# A minibinder on the strands and loops of an Ig-like domain

The surface this binder covers is a patch of β-strands and adjoining loops on the FlgD/Vpr Ig-like domain-containing protein of a Marinimicrobia bacterium. Every structure and every change in binding described here comes from a computer model judging predicted interfaces, and none is measured.

Target sequence: MVSYSLPPKPPSGAFDVRFSGDWKYCNNNCEIEVLNTSGTLNFTYDLSEQVEQIWILTSMSGKSYELEDSGEITIPSEEKYFLTKKATVPISFSLHQNYPNPFNPVTNIRYDLQNNQHVTLTIYDLNGREINRLVNKNQPTGHKSTQWNATDMQGNPVSAGVYLYQIQAGAFIETRKMVLLK

Starting binder, 70 residues: QLTPTQFAILLFNEFDDEDSEVESVRLLGKNKVRIRYIVNGRYFRLIRRFDKNGKLKEPSEEEEIDEDDD

Predicted structure:
């Protein structure tokens, strides 16, 4: 008697790969082995929860296929495939809302650089006092992240309250609010 | 004669009350600012321009947006 159970839902941000009843989670790079290699293979994929993320399916022979949104492809059968995320360049500069918010005492601040820039990312209190500088360096294009642990430049914990974080990357200047809890 | 930082701090202090709050302030050149703010759970984007003396110019450009809009 063969028992069957529903596979668990993949983690958020992971690509769900199913082949002949097998489950595989793919975050960045993964390998797919095919047991029956005659004829053609049909891949059905659903990336609708990974908005604007393209994945590349590459065969052992070096053929590659771009997968976006959801769909179906029929390709020559091969013994092995590789599934990777396509590297992306941000369309624009951006400063994202910190996460978590409110936070205690650690939060992550993400930002995007459309090109190479000298970046400063500075924490202020509501009186305009500079509390900390999390980033002060040249950075290449890409999606960036930094962390604040609710300490000042000397490493001392700061009080609960509202803080501002400001990015400057060339002409791009943006300020956002975050809330520290105790 | 405010720096971009001082201007942002002013906005976050002066427009943050029980019913409304500033969410983000982006500088769009020397005298133009994009402000995202919330009023009673509704999101808005406001474009403001200033003359060389720091005075607010009209007309302002305001639009209700979704939380995830730019």
């Amino acid at each position: 008697m063969v028992s069957y159970s529903l596979p668990p839902k993949p983690p958020s941000g992971a690509f769900d790969v199913r082949f002949s009843g097998d489950w595989k989670y793919c975050n960045n790079n993964c390998e797919i082995e095919v047991l029956n290699t005659s004829g053609t293979l049909n891949f059905t994929y659903d990336l609708s929860e990974q908005v604007e993320q393209i994945w590349i399916l590459t065969s052992m022979s070096g053929k590659s296929y771009e997968l976006e949104d959801s769909g179906e492809i029929t390709i020559p059968s091969e013994e092995k495939y590789f599934l990777t995320k396509k590297a992306t360049v941000p369309i624009s500069f951006s400063l994202h809302q910190n996460y978590p918010n409110p936070f205690n005492p650690v939060t992550n601040i993400r930002y995007d650089l459309q090109n190479n820039q000298h970046v400063t990312l500075t924490i202020y209190d509501l009186n305009g006092r500079e509390i900390n500088r999390l980033v002060n360096k040249n950075q290449p294009t890409g999606h960036k992240s930094t962390q604040w642990n609710a300490t000042d430049m000397q490493g001392n914990p700061v009080s609960a309250g509202v803080y501002l974080y400001q990015i400057q990357a060339g002409a791009f200047i943006e300020t956002r609010k975050m809330v520290l809890l105790k | 004669q405010l720096t971009p930082t001082q201007f942002a701090i002013l906005l976050f202090n002066e427009f943050d009350d029980e019913d409304s709050e500033v969410e983000s302030v982006r500088l769009l050149g020397k005298n133009k600012v994009r402000i995202r703010y919330i009023v009673n759970g509704r999101y808005f984007r406001l474009i403001r321009r200033f003359d060389k003396n720091g005075k607010l110019k009209e007309p302002s450009e305001e639009e209700e947006i979704d939380e995830d809009d730019d």

The binder's first strand pairs with target Ile173 and Thr175 through backbone hydrogen bonds. Its first helix lies across target Tyr124, Gly128 and Leu164, and salt bridges reach target Glu174 and Lys177. Each mutant carries one replacement and is compared with the current lead, the best design so far, which is initially the starting binder.

## The strand pairing and the helix face

Problem: Binder Leu27 packs against target Ile173 and shares a backbone hydrogen bond with it. What follows from changing leucine 27 to glutamate?

Solution: The mutant ranks about level with the current lead and is set aside. Glu27 keeps both interactions. The hydrogen bond needs no particular side chain, and glutamate's methylene groups can probably supply the packing.

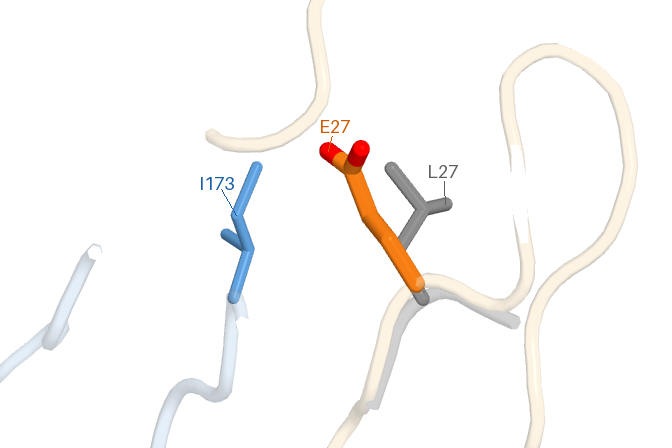
Binder leucine 27 to glutamate beside target Ile173, with the old side chain gray, the new one orange and target residues blue. Here and below, any dashes link polar atoms that lie close in one sampled model; the text follows the consensus of the predictions, so the two can differ.

Problem: On the helix, binder Ile9 rests on target Gly128 and Leu164. How does isoleucine 9 to lysine fare?

Solution: The prediction is essentially unchanged, so the lead stays. Lys9 finds no steady partner and the binder shifts. Binder Thr5 leaves target Tyr124 and Gln166 to hydrogen-bond with the Asn127 backbone, binder Ala8 leaves target Thr175, and binder Pro4 settles on target Tyr124 and Gly128. The new contacts may offset the lost ones.

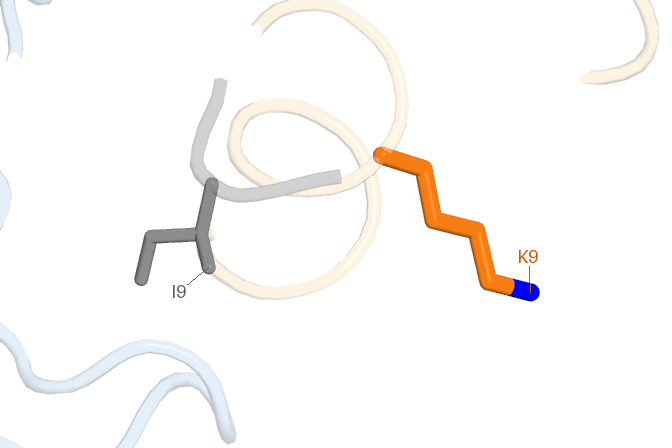
Binder isoleucine 9 to lysine, with the old binder laid onto the new pose and no target residue near enough to draw.

## Side chains along the binder's strands

Problem: Binder Glu23 only grazes target Gln97 and the stretch from Thr175 to Lys177. What does reversing its charge, glutamate 23 to arginine, do?

Solution: It ranks neither higher nor lower and is not kept. Arg23 sits near the like charge of target Arg176, but a flexible side chain at the margin can plausibly ease that repulsion.

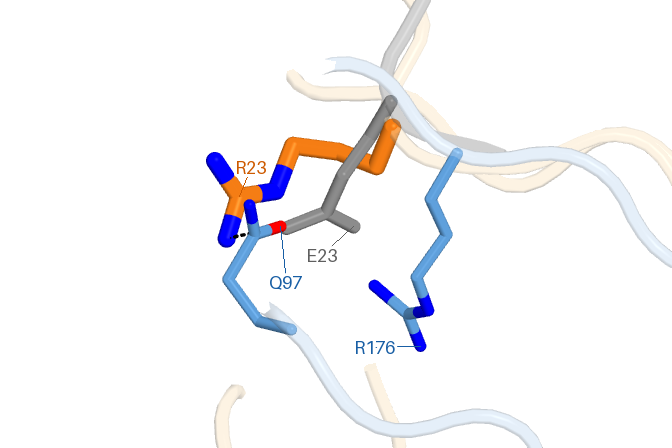
Binder glutamate 23 to arginine, with target Gln97 and Arg176.

Problem: Binder Val22 just brushes target Lys177. What happens with valine 22 to aspartate?

Solution: The mutant comes out far behind in the prediction and is dropped. The model cannot place it on the target with confidence, so its contacts are unknown. Aspartate is charged and forms strands poorly, so it may unsettle the binder's own strand.

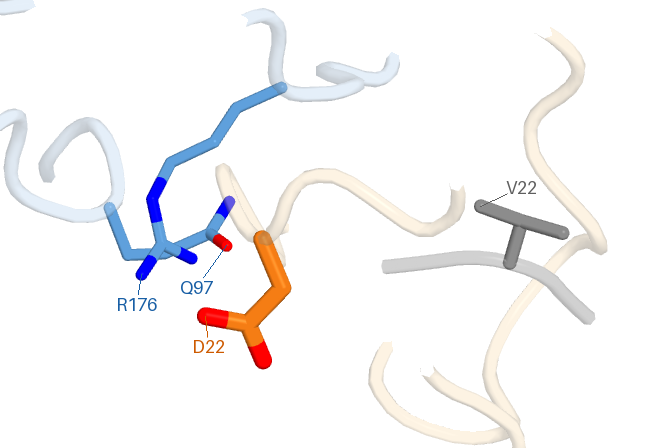
Binder valine 22 to aspartate, laid onto the earlier design's pose, with target Gln97 and Arg176.

Problem: From the second strand, binder Arg34 forms a salt bridge with target Glu174. What is the effect of arginine 34 to glutamine?

Solution: The ranking hardly moves, and the lead stands. Gln34 has no lasting target contact, while binder Thr5 gains a hydrogen bond to target Tyr124. The lost bridge may be dispensable because binder Arg26 also pairs with target Glu174.

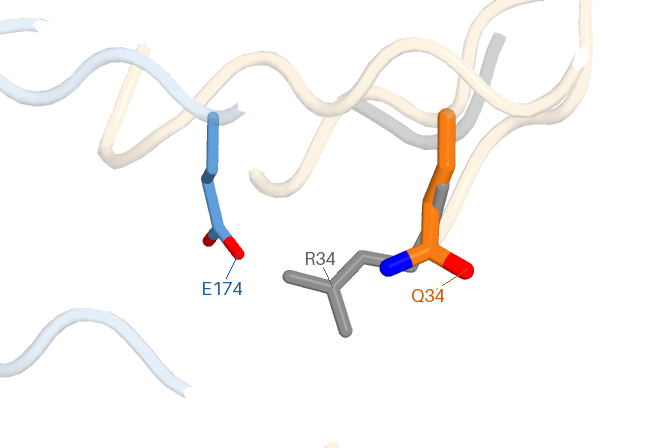
Binder arginine 34 to glutamine, with target Glu174.

## The helix and the binder's loops

Problem: Binder Phe12 lies against target Leu164, Thr175, Arg176 and Lys177. How does phenylalanine 12 to tyrosine compare?

Solution: The two come out about even in the prediction, and phenylalanine stays. Tyr12 still packs on target Leu164, Arg176 and Lys177, and hydrogen-bonds to the backbone of Thr175 and Lys177. Binder Asp16 also gains packing on target Lys177. The new bonds may only repay the cost of taking a hydroxyl out of water.

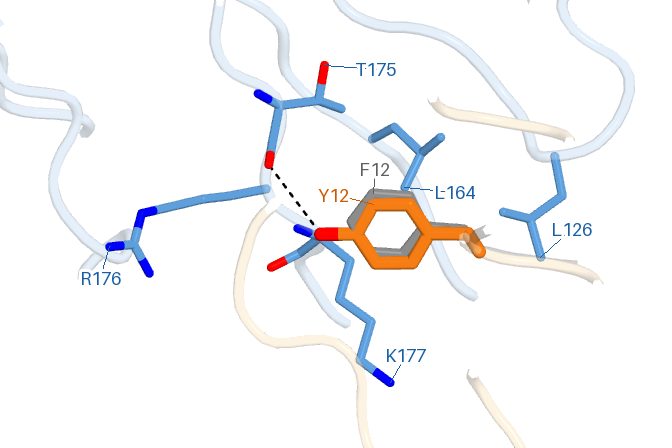
Binder phenylalanine 12 to tyrosine, with target Leu126, Leu164, Thr175, Arg176 and Lys177.

Problem: Binder Asp17 sits in a loop with no steady target contact. Where does aspartate 17 to asparagine rank?

Solution: It ranks higher and becomes the current lead. Asn17 has no steady partner either. Elsewhere, binder Thr5 gains a hydrogen bond to target Tyr124, binder Asp16 packs on target Lys177, and binder Arg36 no longer sits close to target Arg176, while binder Asn13 loses its bond to the target's Leu126 backbone. The benefit is probably indirect, perhaps from removing a charge in an acidic loop.

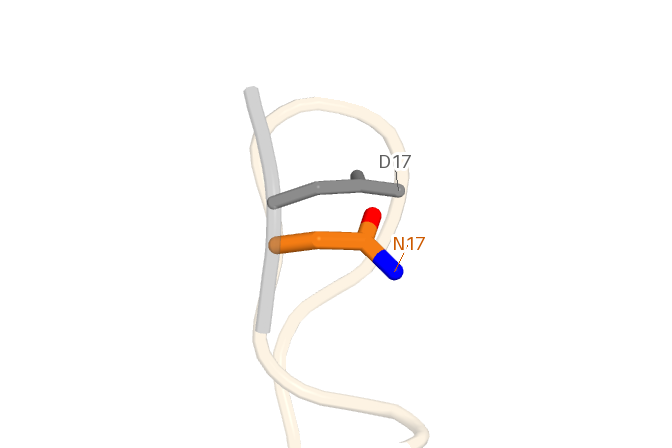
Binder aspartate 17 to asparagine, with no target residue near enough to draw.

Problem: Binder Asp69, in the acidic tail, also lacks a steady target contact. What comes of aspartate 69 to glutamate?

Solution: The prediction is a near tie, leaving the lead in place. Glu69 keeps the charge and likewise finds no partner, which probably explains the indifference.

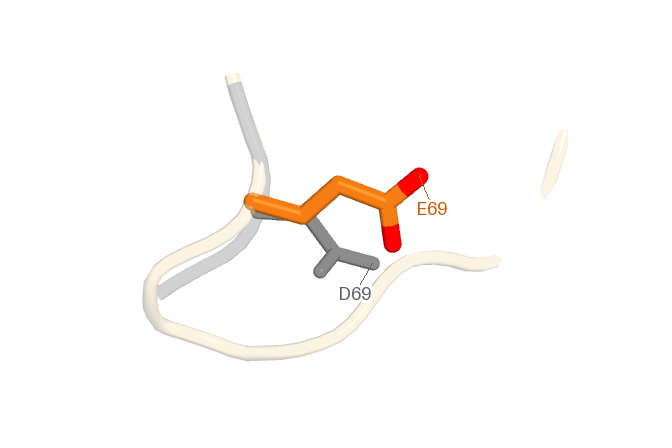
Binder aspartate 69 to glutamate, with no target residue near enough to draw.

## Around target Ile173, Glu174 and Arg176

Problem: Binder Ser24 packs against target Glu174 and Arg176. What does serine 24 to glutamate do?

Solution: This mutant ranks lower and is discarded. Glu24 keeps the packing and forms a salt bridge with target Arg176, but also lies close to the negative target Glu174. Repulsion from one neighbor seems to outweigh attraction to the other.

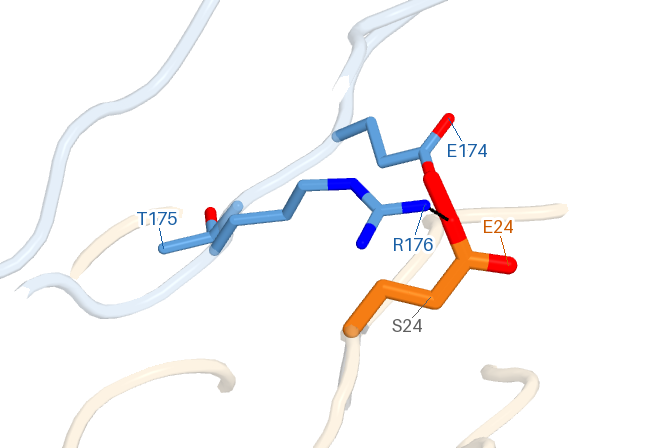
Binder serine 24 to glutamate, with target Glu174, Thr175 and Arg176.

Problem: Binder Glu23 makes only glancing contact with target Thr175, Arg176 and Lys177. How does the shortening of glutamate 23 to aspartate turn out?

Solution: It ranks alongside the current lead and is not adopted. Asp23 forms a salt bridge with target Arg176, while binder Arg36 again comes near that same positive charge. The effects may cancel, or an exposed bridge may simply be worth little.

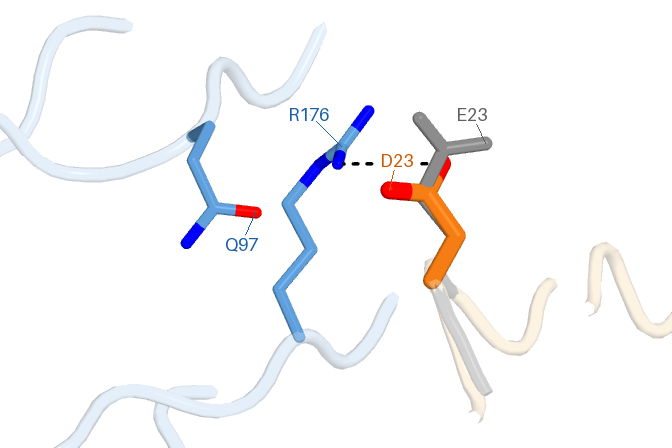
Binder glutamate 23 to aspartate, with target Gln97 and Arg176.

Problem: Early in the helix, binder Pro4 leans on target Ile173. What results from proline 4 to asparagine?

Solution: The mutant comes out behind in the prediction, so proline remains. Asn4 still packs on target Ile173, and the contacts alone do not explain the loss. Proline's rigid, nonpolar ring may suit both the helix start and that greasy neighbor better.

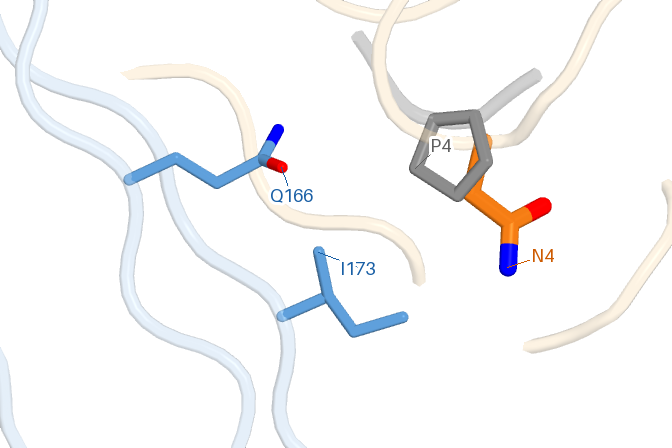
Binder proline 4 to asparagine, with target Gln166 and Ile173.

Problem: Binder Leu27 still has its packing and backbone hydrogen bond with target Ile173. How does leucine 27 to methionine fare?

Solution: It comes out ahead in the prediction and, with Asn17 retained, becomes the current lead. Met27 makes the same contacts as leucine and glutamate, so they do not account for the gain. Methionine may fit target Ile173 more snugly by being both flexible and nonpolar, whereas each of the others offers only one of those qualities.

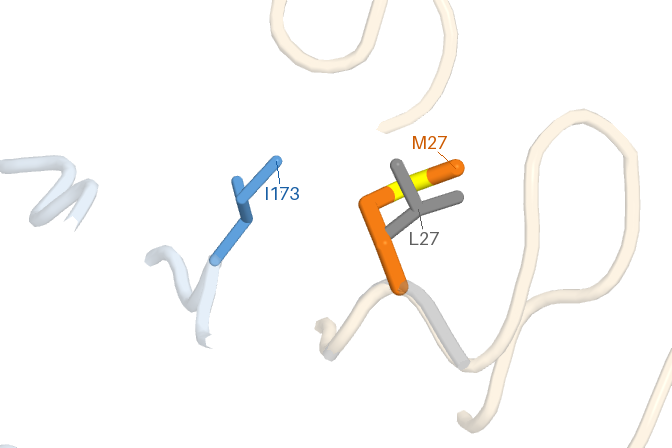
Binder leucine 27 to methionine, with target Ile173.

Problem: In this lead, binder Glu23 skims target Thr175 and Arg176. What does glutamate 23 to aspartate do with Met27 present?

Solution: Again the ranking is about the same, and glutamate stays. Asp23 once more bridges to target Arg176. Since arginine is also tolerated here, charge at this position appears to matter little.

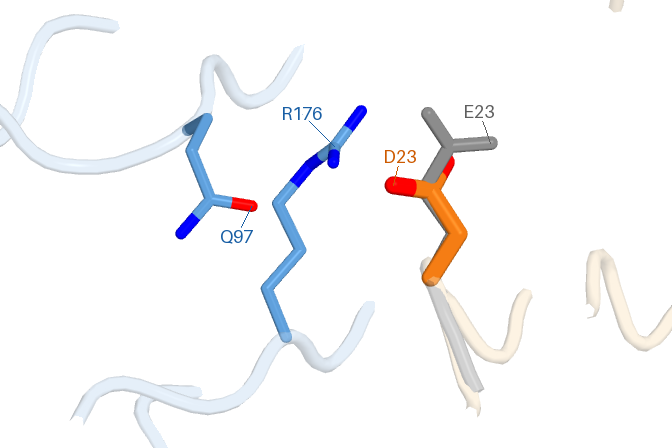
Binder glutamate 23 to aspartate in the Met27 design, with target Gln97 and Arg176.

## The helix face and the middle of the paired strand

Problem: Binder Ile9 now packs on target Leu126 and Gly128. What is the outcome of isoleucine 9 to alanine?

Solution: The mutant ranks lower and is left behind. Ala9 scarcely reaches target Leu126, Gly128 and Leu164, although binder Asn13 regains its hydrogen bond to the target's Leu126 backbone. A methyl group is probably too small to fill the space.

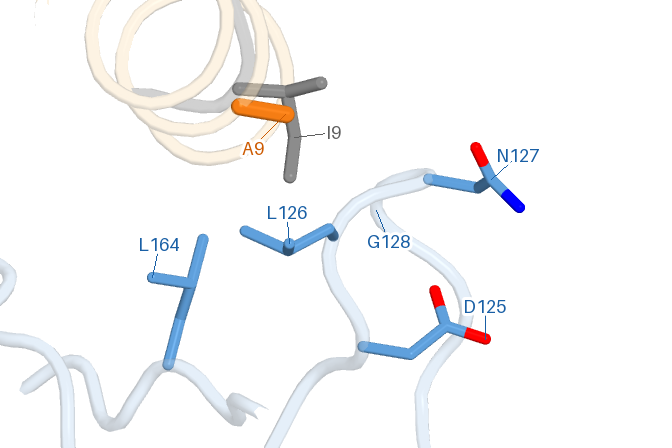
Binder isoleucine 9 to alanine, with target Asp125, Leu126, Asn127, Gly128 and Leu164.

Problem: With binder Ile9 still on target Leu126 and Gly128, what about isoleucine 9 to asparagine?

Solution: In the prediction it falls behind, and the lead holds. Asn9 only brushes target Asp125 through Gly128 and Leu164. A short polar side chain seems a poor substitute for nonpolar packing. Lysine also loses that packing, but its even result comes with a shifted pose and an earlier lead.

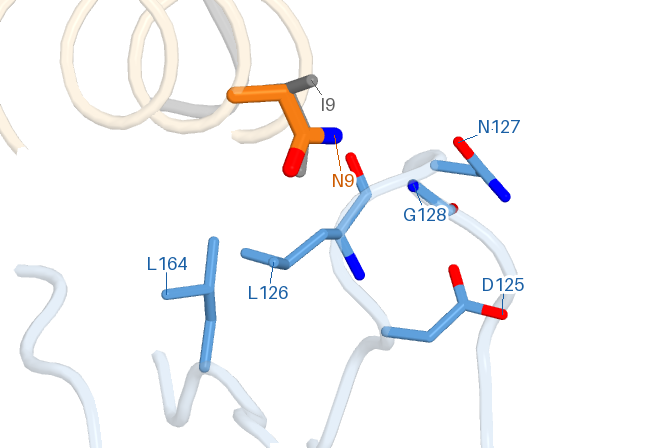
Binder isoleucine 9 to asparagine, with target Asp125, Leu126, Asn127, Gly128 and Leu164.

Problem: Binder Val25 shares a backbone hydrogen bond with target Thr175. What follows from valine 25 to tyrosine?

Solution: It ranks far lower and is rejected. Tyr25 keeps the bond and adds packing on target Thr175. However, binder Phe12 trades target Leu164 and Arg176 for Leu126 and Val162, and binder Ser24 loses a hydrogen bond to target Glu174. The large ring probably crowds Phe12 out of its place.

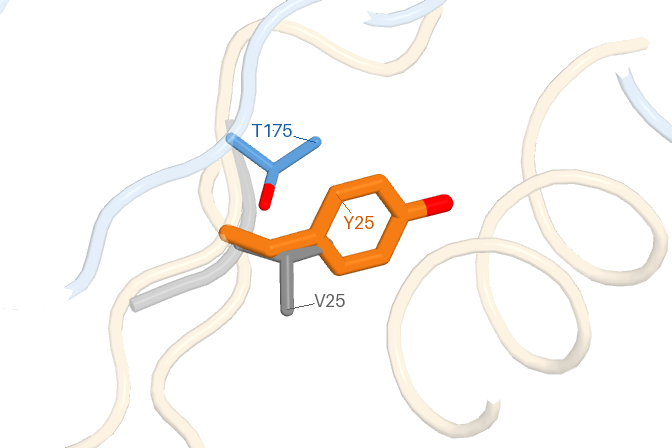
Binder valine 25 to tyrosine, with target Thr175.

Problem: Binder Thr5 packs on target Tyr124 and hydrogen-bonds to both Tyr124 and Gln166. How does threonine 5 to isoleucine compare?

Solution: The mutant ranks higher and takes over as the current lead, keeping Asn17 and Met27. Ile5 packs on target Tyr124 without threonine's hydrogen bonds, and binder Ser24 loses its bond to target Glu174. More nonpolar surface against the aromatic ring appears to be worth more than those polar links.

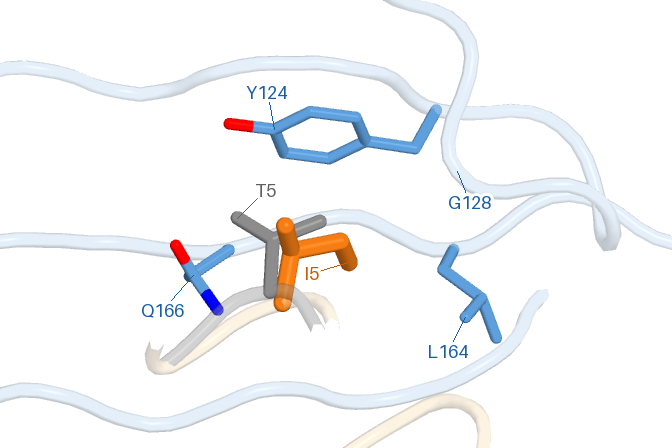
Binder threonine 5 to isoleucine, with target Tyr124, Gly128, Leu164 and Gln166.

Problem: Binder Ile9 here contacts target Leu126, Gly128 and Leu164. What does isoleucine 9 to valine do?

Solution: The prediction puts it roughly level, so isoleucine is retained. Val9 packs on target Leu126 and Asn127, and binder Phe12 gains packing on target Thr175. Valine apparently keeps enough nonpolar bulk to hold the loop, unlike alanine or asparagine.

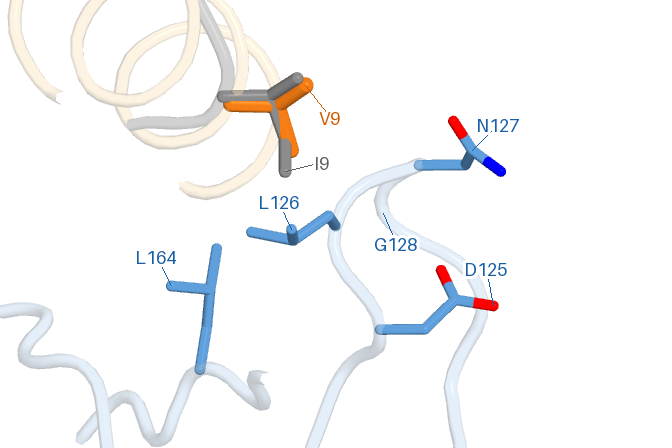
Binder isoleucine 9 to valine, with target Asp125, Leu126, Asn127, Gly128 and Leu164.

## The whole interface

The best design combines aspartate 17 to asparagine, leucine 27 to methionine and threonine 5 to isoleucine. It ranks far higher than the starting binder, and its interface is predicted with confidence.

Final binder: QLTPIQFAILLFNEFDNEDSEVESVRMLGKNKVRIRYIVNGRYFRLIRRFDKNGKLKEPSEEEEIDEDDD

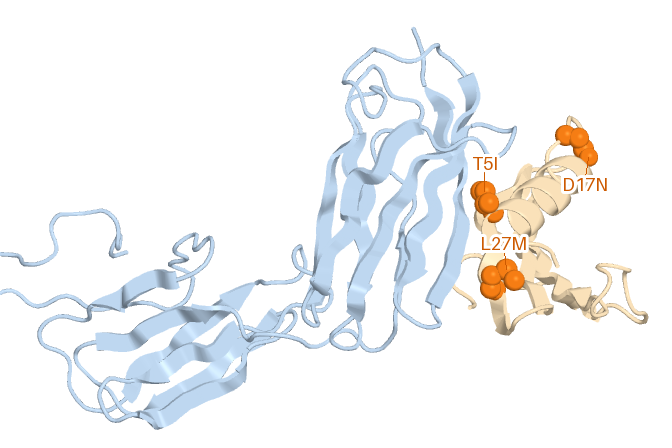
The final complex, with the target pale blue, the binder pale orange and the side chains that differ from the start as orange spheres.

The predictions favor a binder that pairs a strand with the target and lays a largely nonpolar helix face beside it. On the strand, binder Val25 and Met27 hydrogen-bond to the backbone of target Thr175 and Ile173, with methionine the preferred side chain at 27. On the helix, the model favors binder Pro4 against target Ile173, Ile5 against target Tyr124, and isoleucine or valine at 9 against the target's Leu126 loop. Binder position 12 takes either phenylalanine or tyrosine over target Leu164, Arg176 and Lys177.

Salt bridges flank this core, from binder Asp16 and Glu21 to target Lys177 and from binder Arg26 and Arg34 to target Glu174. Of these, only Arg34 is tested, and it appears dispensable. Neutral asparagine is preferred to aspartate at binder position 17, while positions 23 and 69 tolerate the replacements tried.

The predictions most strongly disfavor aspartate at binder position 22 and a bulky tyrosine at 25. They also argue against glutamate at 24, close to target Glu174, asparagine at 4, and alanine or asparagine at 9.